Nanobody recognition of a DUF1878 family protein

The target is a DUF1878 family protein from Spirochaetaceae, or possibly one domain of it. Its site comprises a largely acidic loop, running from P69 to E74, and helical surface spanning D77 to E92 and F101 to Q109, where nonpolar side chains lie among polar ones.

Target sequence: MTDKKRLFIKILKVELEETREDTLLLIEIYKSRYTNREIRQYVQLENEALLEREMHCLDKMVPELEKFPIDEYEDKDSFIQGLSVFLKSFVEENQFPKAVFLLAERKIQKVVKYIY

Starting nanobody: QVQLVETGGGLVQTGGSLRLSCKASGRINFLLFMGWFRQAPGKERDFVAKIGSYVSSTTYADSVKGRFTISRDNASNMVYLLMNNLKPEDTAVYYCAANRNSRGNTRDESAYDYWGQGTQVTVSS

Numbering is sequential along each chain, not by an antibody scheme. All structures and binding effects described here are computed rather than measured. Each variant is built on the incumbent, the best design so far, and compared with it.

1. N29Y in CDR1 accompanies S56L in CDR2. N29 grazes target V85, K88 and E92, and S56 grazes target Q109. The pair is predicted to outperform the starting design and is carried forward. Y29 lies against target K88, S89 and E92, while L56 makes no lasting contact. Binder L32 gains target G82 and binder S57 hydrogen-bonds to target D77, though binder G104 loses its backbone bond to target E74. The ring's broader coverage may help, but neither replacement is isolated.

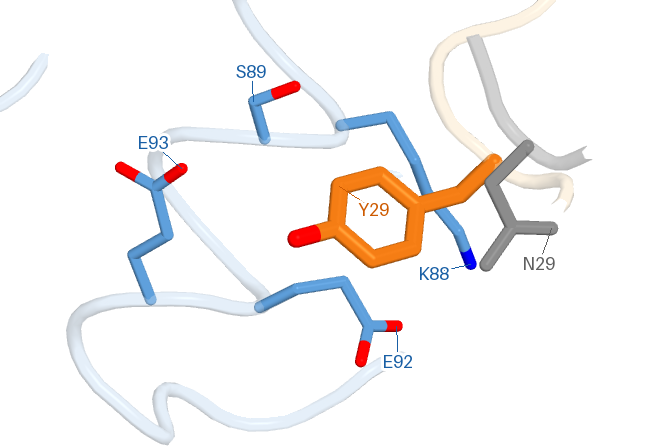
N29Y near target K88, S89 and E92, with the old side chain gray, the new one orange and target residues blue. Each close-up shows one of several predicted models, with close polar atoms joined by dashes; a bond that most other predictions lack is treated as absent in the text.

2. S57D replaces the CDR2 serine that hydrogen-bonds to target D77. The variant's predicted affinity falls sharply. D57 sits close to target D77, so like-charge repulsion probably takes the place of a favorable bond.

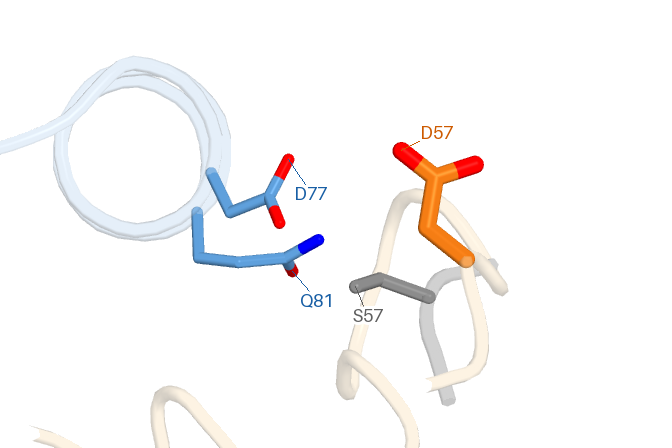
S57D with target D77 and Q81.

3. V55Y alters a CDR2 valine that rests on target I80 and makes a backbone hydrogen bond to target Q81. The replacement is expected to weaken the complex greatly. No reliable binding arrangement emerges, perhaps because the ring is too large for the space.

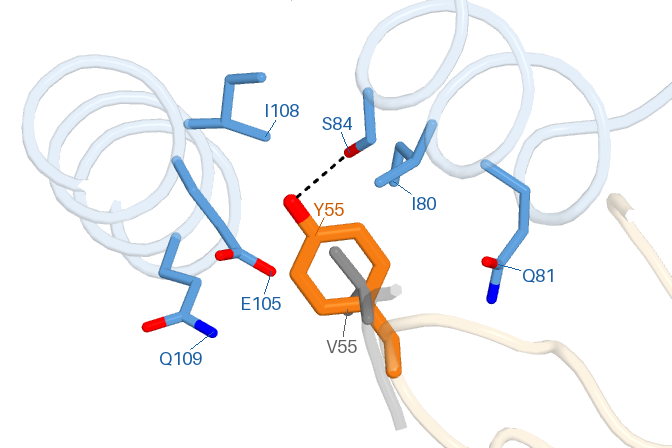
V55Y with target I80, Q81 and Q109.

4. L32I exchanges a CDR1 leucine lying against target Q81, G82 and V85 for its isomer. Predicted affinity decreases. I32 keeps the same partners and binder S102 gains target S78, so the contacts do not explain the loss. Branching nearer the backbone may fit less well.

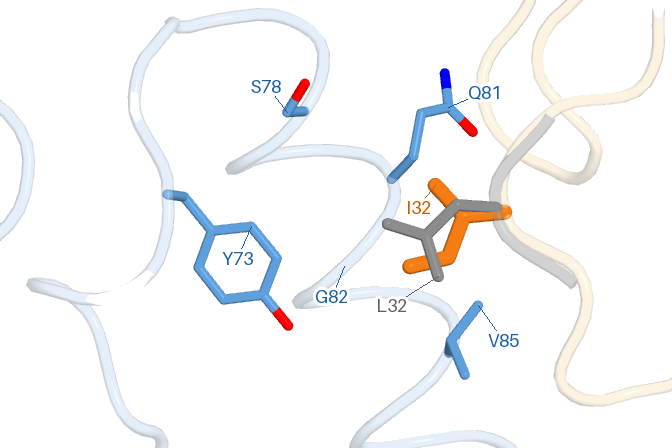
L32I with target Q81, G82 and V85.

5. Y54K in CDR2 accompanies T106V in CDR3. Y54 covers target S84, V85, K88 and F101, with a backbone bond to target Q81; T106 only brushes target S78. The variant is predicted to fall far short of the incumbent. Its placement is uncertain. Losing the ring and bringing a positive charge near target K88 could be responsible, although T106V may contribute.

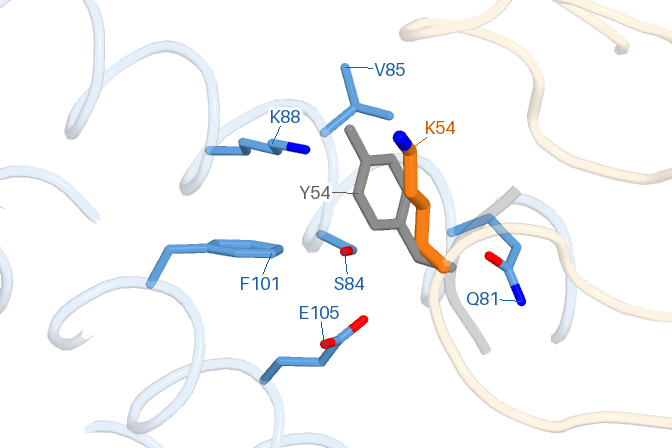
Y54K with target S84, V85, K88 and F101.

6. G52A adds a methyl group to a CDR2 glycine that lightly touches target Q81. The variant's computed affinity drops steeply. No dependable pose is found, suggesting that the loop needs either the empty space or the backbone freedom of glycine.

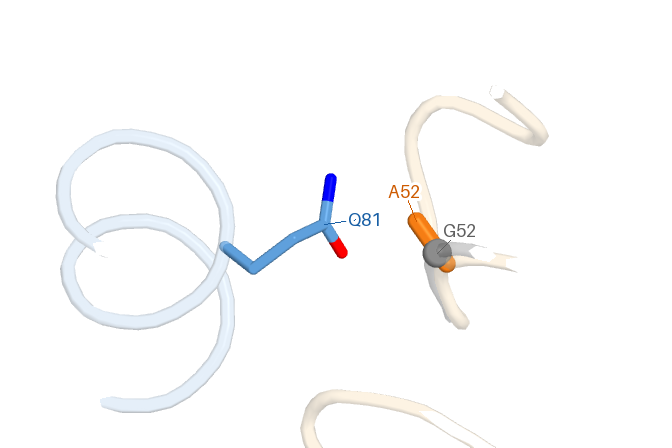
G52A with target Q81.

7. S102R lengthens a CDR3 residue that contacts target Y73. The replacement is expected to strengthen the complex, and the variant becomes the incumbent. R102 keeps that contact, lies along target E72 and forms a salt bridge with it; binder R103 also meets target E72. A long, positive side chain plausibly complements this acidic loop.

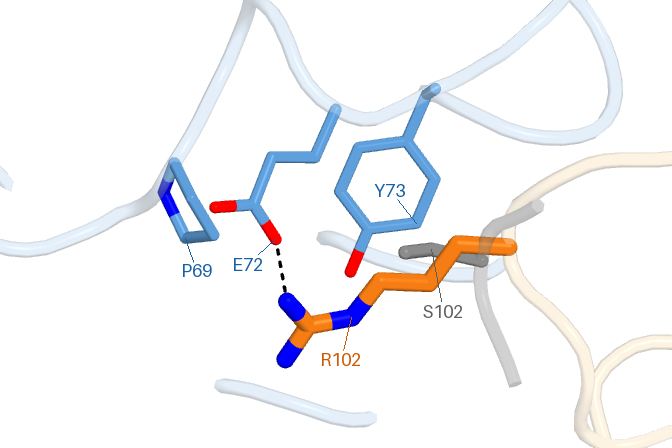
S102R with target P69, E72 and Y73.

8. V55H comes with G104H in CDR3. In the incumbent, V55 touches target I80 and Q109 and bonds through its backbone to target Q81, while G104 again has its backbone bond to target E74. With both replacements, predicted affinity declines markedly. H55 contacts target I80, E105, I108 and Q109 and hydrogen-bonds to target S84 and E105, but H104 only skims target E74. Both former backbone bonds are lost, which may outweigh the additions; the blame cannot be divided.

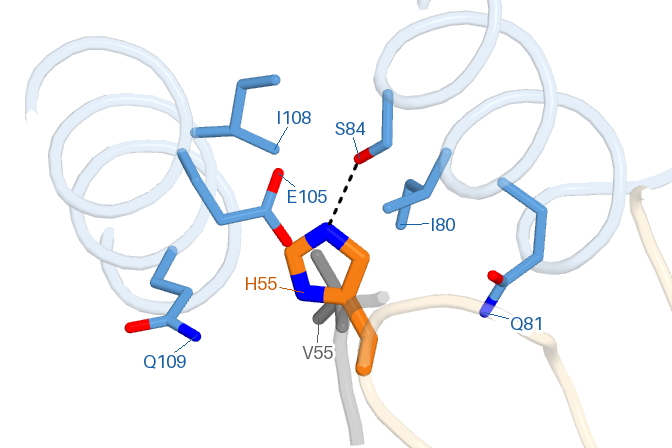
V55H with target I80, S84, E105, I108 and Q109.

9. V55Y is now made on the incumbent carrying R102, where the valine contacts target I80, Q81 and Q109. The variant is predicted to underperform by a wide margin. Its pose is again unresolved, so the CDR3 salt bridge apparently cannot offset a poor fit in CDR2.

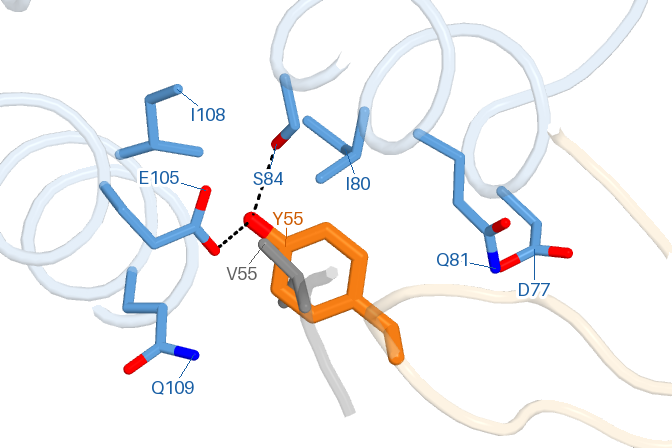
V55Y with target I80, Q81, I108 and Q109.

10. R102N and G104I change CDR3 together. R102 contacts target E72 and Y73 and makes the salt bridge, and G104 supplies the backbone bond to target E74. The variant's modelled affinity is much lower. It has no convincing docked position. Asparagine lacks the charge and reach of arginine, and isoleucine may constrain the loop; either could account for the result.

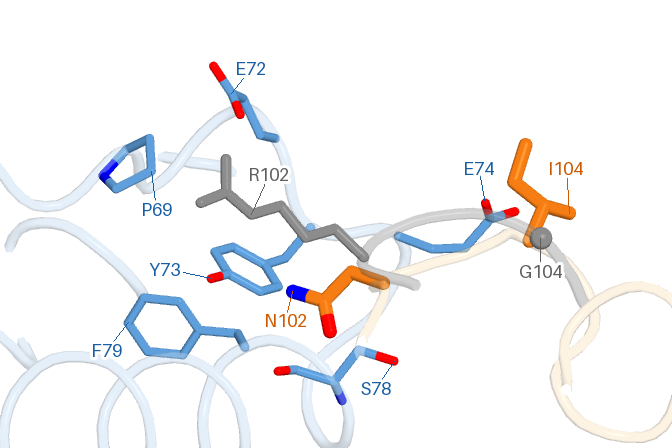
R102N and G104I laid onto the earlier design's pose, with target E72, Y73 and E74.

11. Y54S is paired with T106N. Besides its backbone bond to target Q81, Y54 now spans target S84, V85, K88, F101 and E105, whereas T106 has only glancing contact with target S78. The pair is expected to weaken the complex severely. No trustworthy pose results. Serine cannot cover the same surface as tyrosine, a likely cause, though T106N clouds the inference.

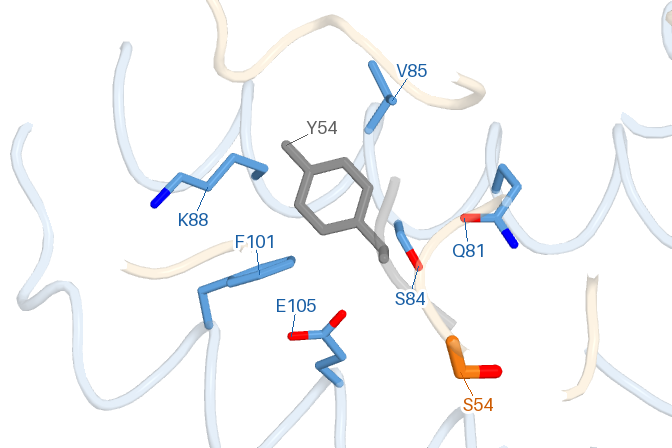
Y54S laid onto the earlier design's pose, with target S84, V85, K88 and F101.

12. G52E and S53G alter neighbors in CDR2. G52 grazes target Q81, and the S53 backbone hydrogen-bonds to it. With these replacements, computed affinity falls heavily. The binding geometry is undetermined. Since even alanine is poorly tolerated at binder position 52, glutamate may suffice to explain this, leaving the effect of S53G unknown.

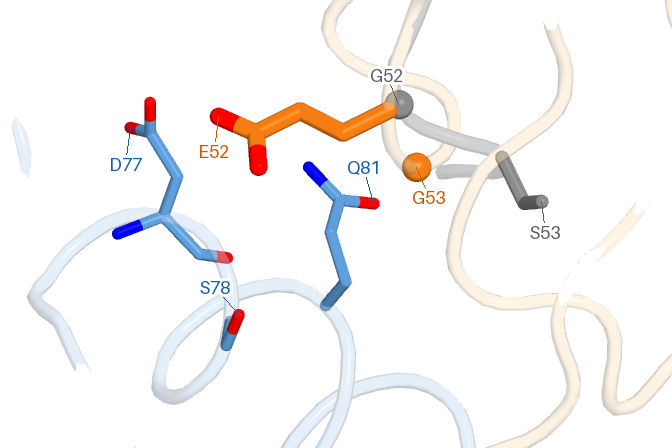
G52E and S53G laid onto the earlier design's pose, with target D77, S78 and Q81.

13. Y54I alone replaces the tyrosine that lies across target S84, V85, K88, F101 and E105. The variant is predicted to trail the incumbent badly. It cannot be placed with confidence. This isolates the position and suggests that a nonpolar side chain is not enough: the tyrosine's broad, flat shape probably matters.

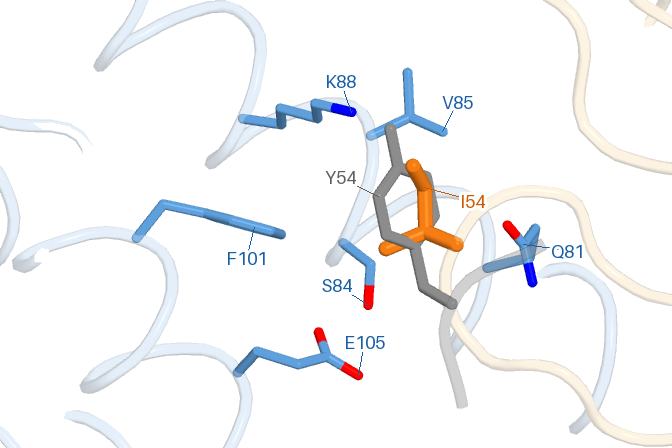
Y54I with target S84, V85, K88 and F101.

14. F30P changes a CDR1 phenylalanine in marginal contact with target V85 and S89. The variant's predicted affinity is greatly reduced. No clear pose emerges, and such light contacts hardly explain why. Proline may distort the loop that presents binder Y29, L32 and F33.

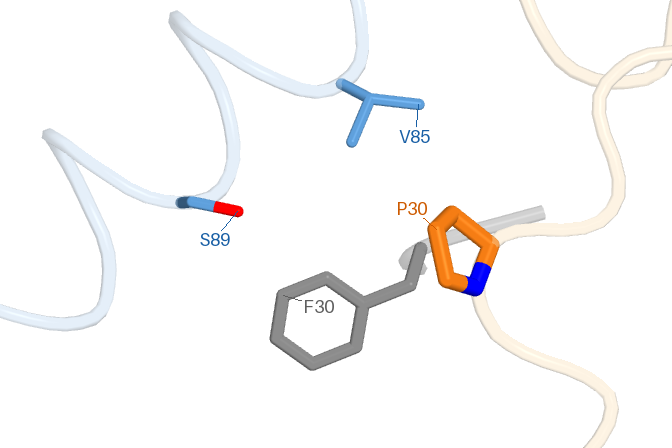
F30P with target V85 and S89.

15. S53E puts an acid on the CDR2 residue whose backbone bonds to target Q81. The replacement is expected to weaken the complex substantially. The bond survives, but binder Y29 loses target E92, binder Y54 loses target K88, and binder R102 no longer lies against target E72. Such scattered losses suggest that the larger, charged side chain shifts the whole binder.

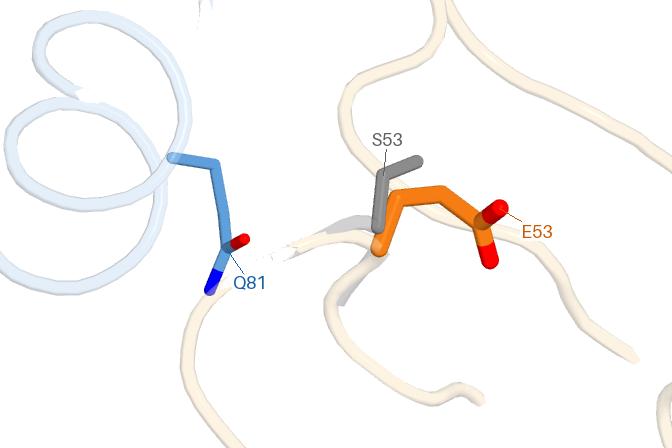
S53E with target Q81.

16. N101R replaces a CDR3 asparagine with no persistent target contact. Predicted affinity increases, and the replacement is kept. R101 has no persistent contact either, but binder L32 gains target Y73 and binder R103 hydrogen-bonds to the backbone of target E72. The benefit appears indirect, perhaps through loop shape or longer-range attraction to the acidic surface.

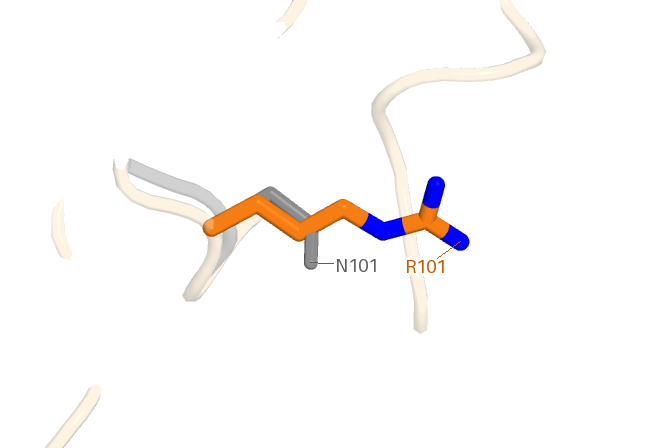
N101R, with no target residue close enough to be drawn.

17. V55T swaps a methyl for a hydroxyl on the valine that touches target I80 and Q109 and bonds through its backbone to target Q81. The variant is predicted to perform far below the incumbent. No secure pose is obtained. Threonine is close to valine in size, so the position seems to need nonpolar character as well as compactness.

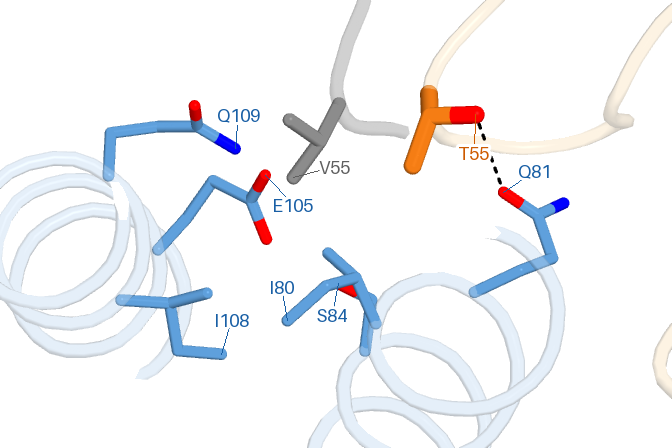
V55T with target I80, Q81 and Q109.

The best design overall is variant 16, carrying N29Y, S56L, N101R and S102R. It is predicted to bind far better than the starting nanobody, with moderate confidence in the modelled interface.

Final nanobody: QVQLVETGGGLVQTGGSLRLSCKASGRIYFLLFMGWFRQAPGKERDFVAKIGSYVLSTTYADSVKGRFTISRDNASNMVYLLMNNLKPEDTAVYYCAANRRRRGNTRDESAYDYWGQGTQVTVSS

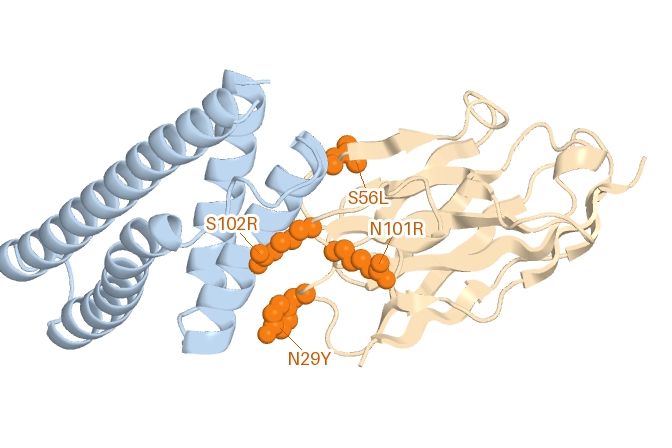
The final complex, with the target pale blue, the binder pale orange and side chains that differ from the start as orange spheres.

The predictions favor a binder centered on target Q81, which is held by backbone hydrogen bonds from binder S53, Y54 and V55 and flanked by binder L32 and F33. In CDR2 they favor glycine at 52, a small neutral residue at 53, tyrosine at 54 over target V85 and F101, compact nonpolar valine at 55 against target I80, and serine at 57 facing target D77. In CDR1, leucine is preferred to isoleucine at 32, and tyrosine at 29 extends the interface, though it is tested only with L56. In CDR3, arginines at 101 and 102 suit the acidic loop, the latter pairing with target E72, while G104 bonds to target E74. The predictions disfavor acids at binder positions 53 and 57, added bulk at 52, loss of the ring at 54, large or polar residues at 55, and proline at 30.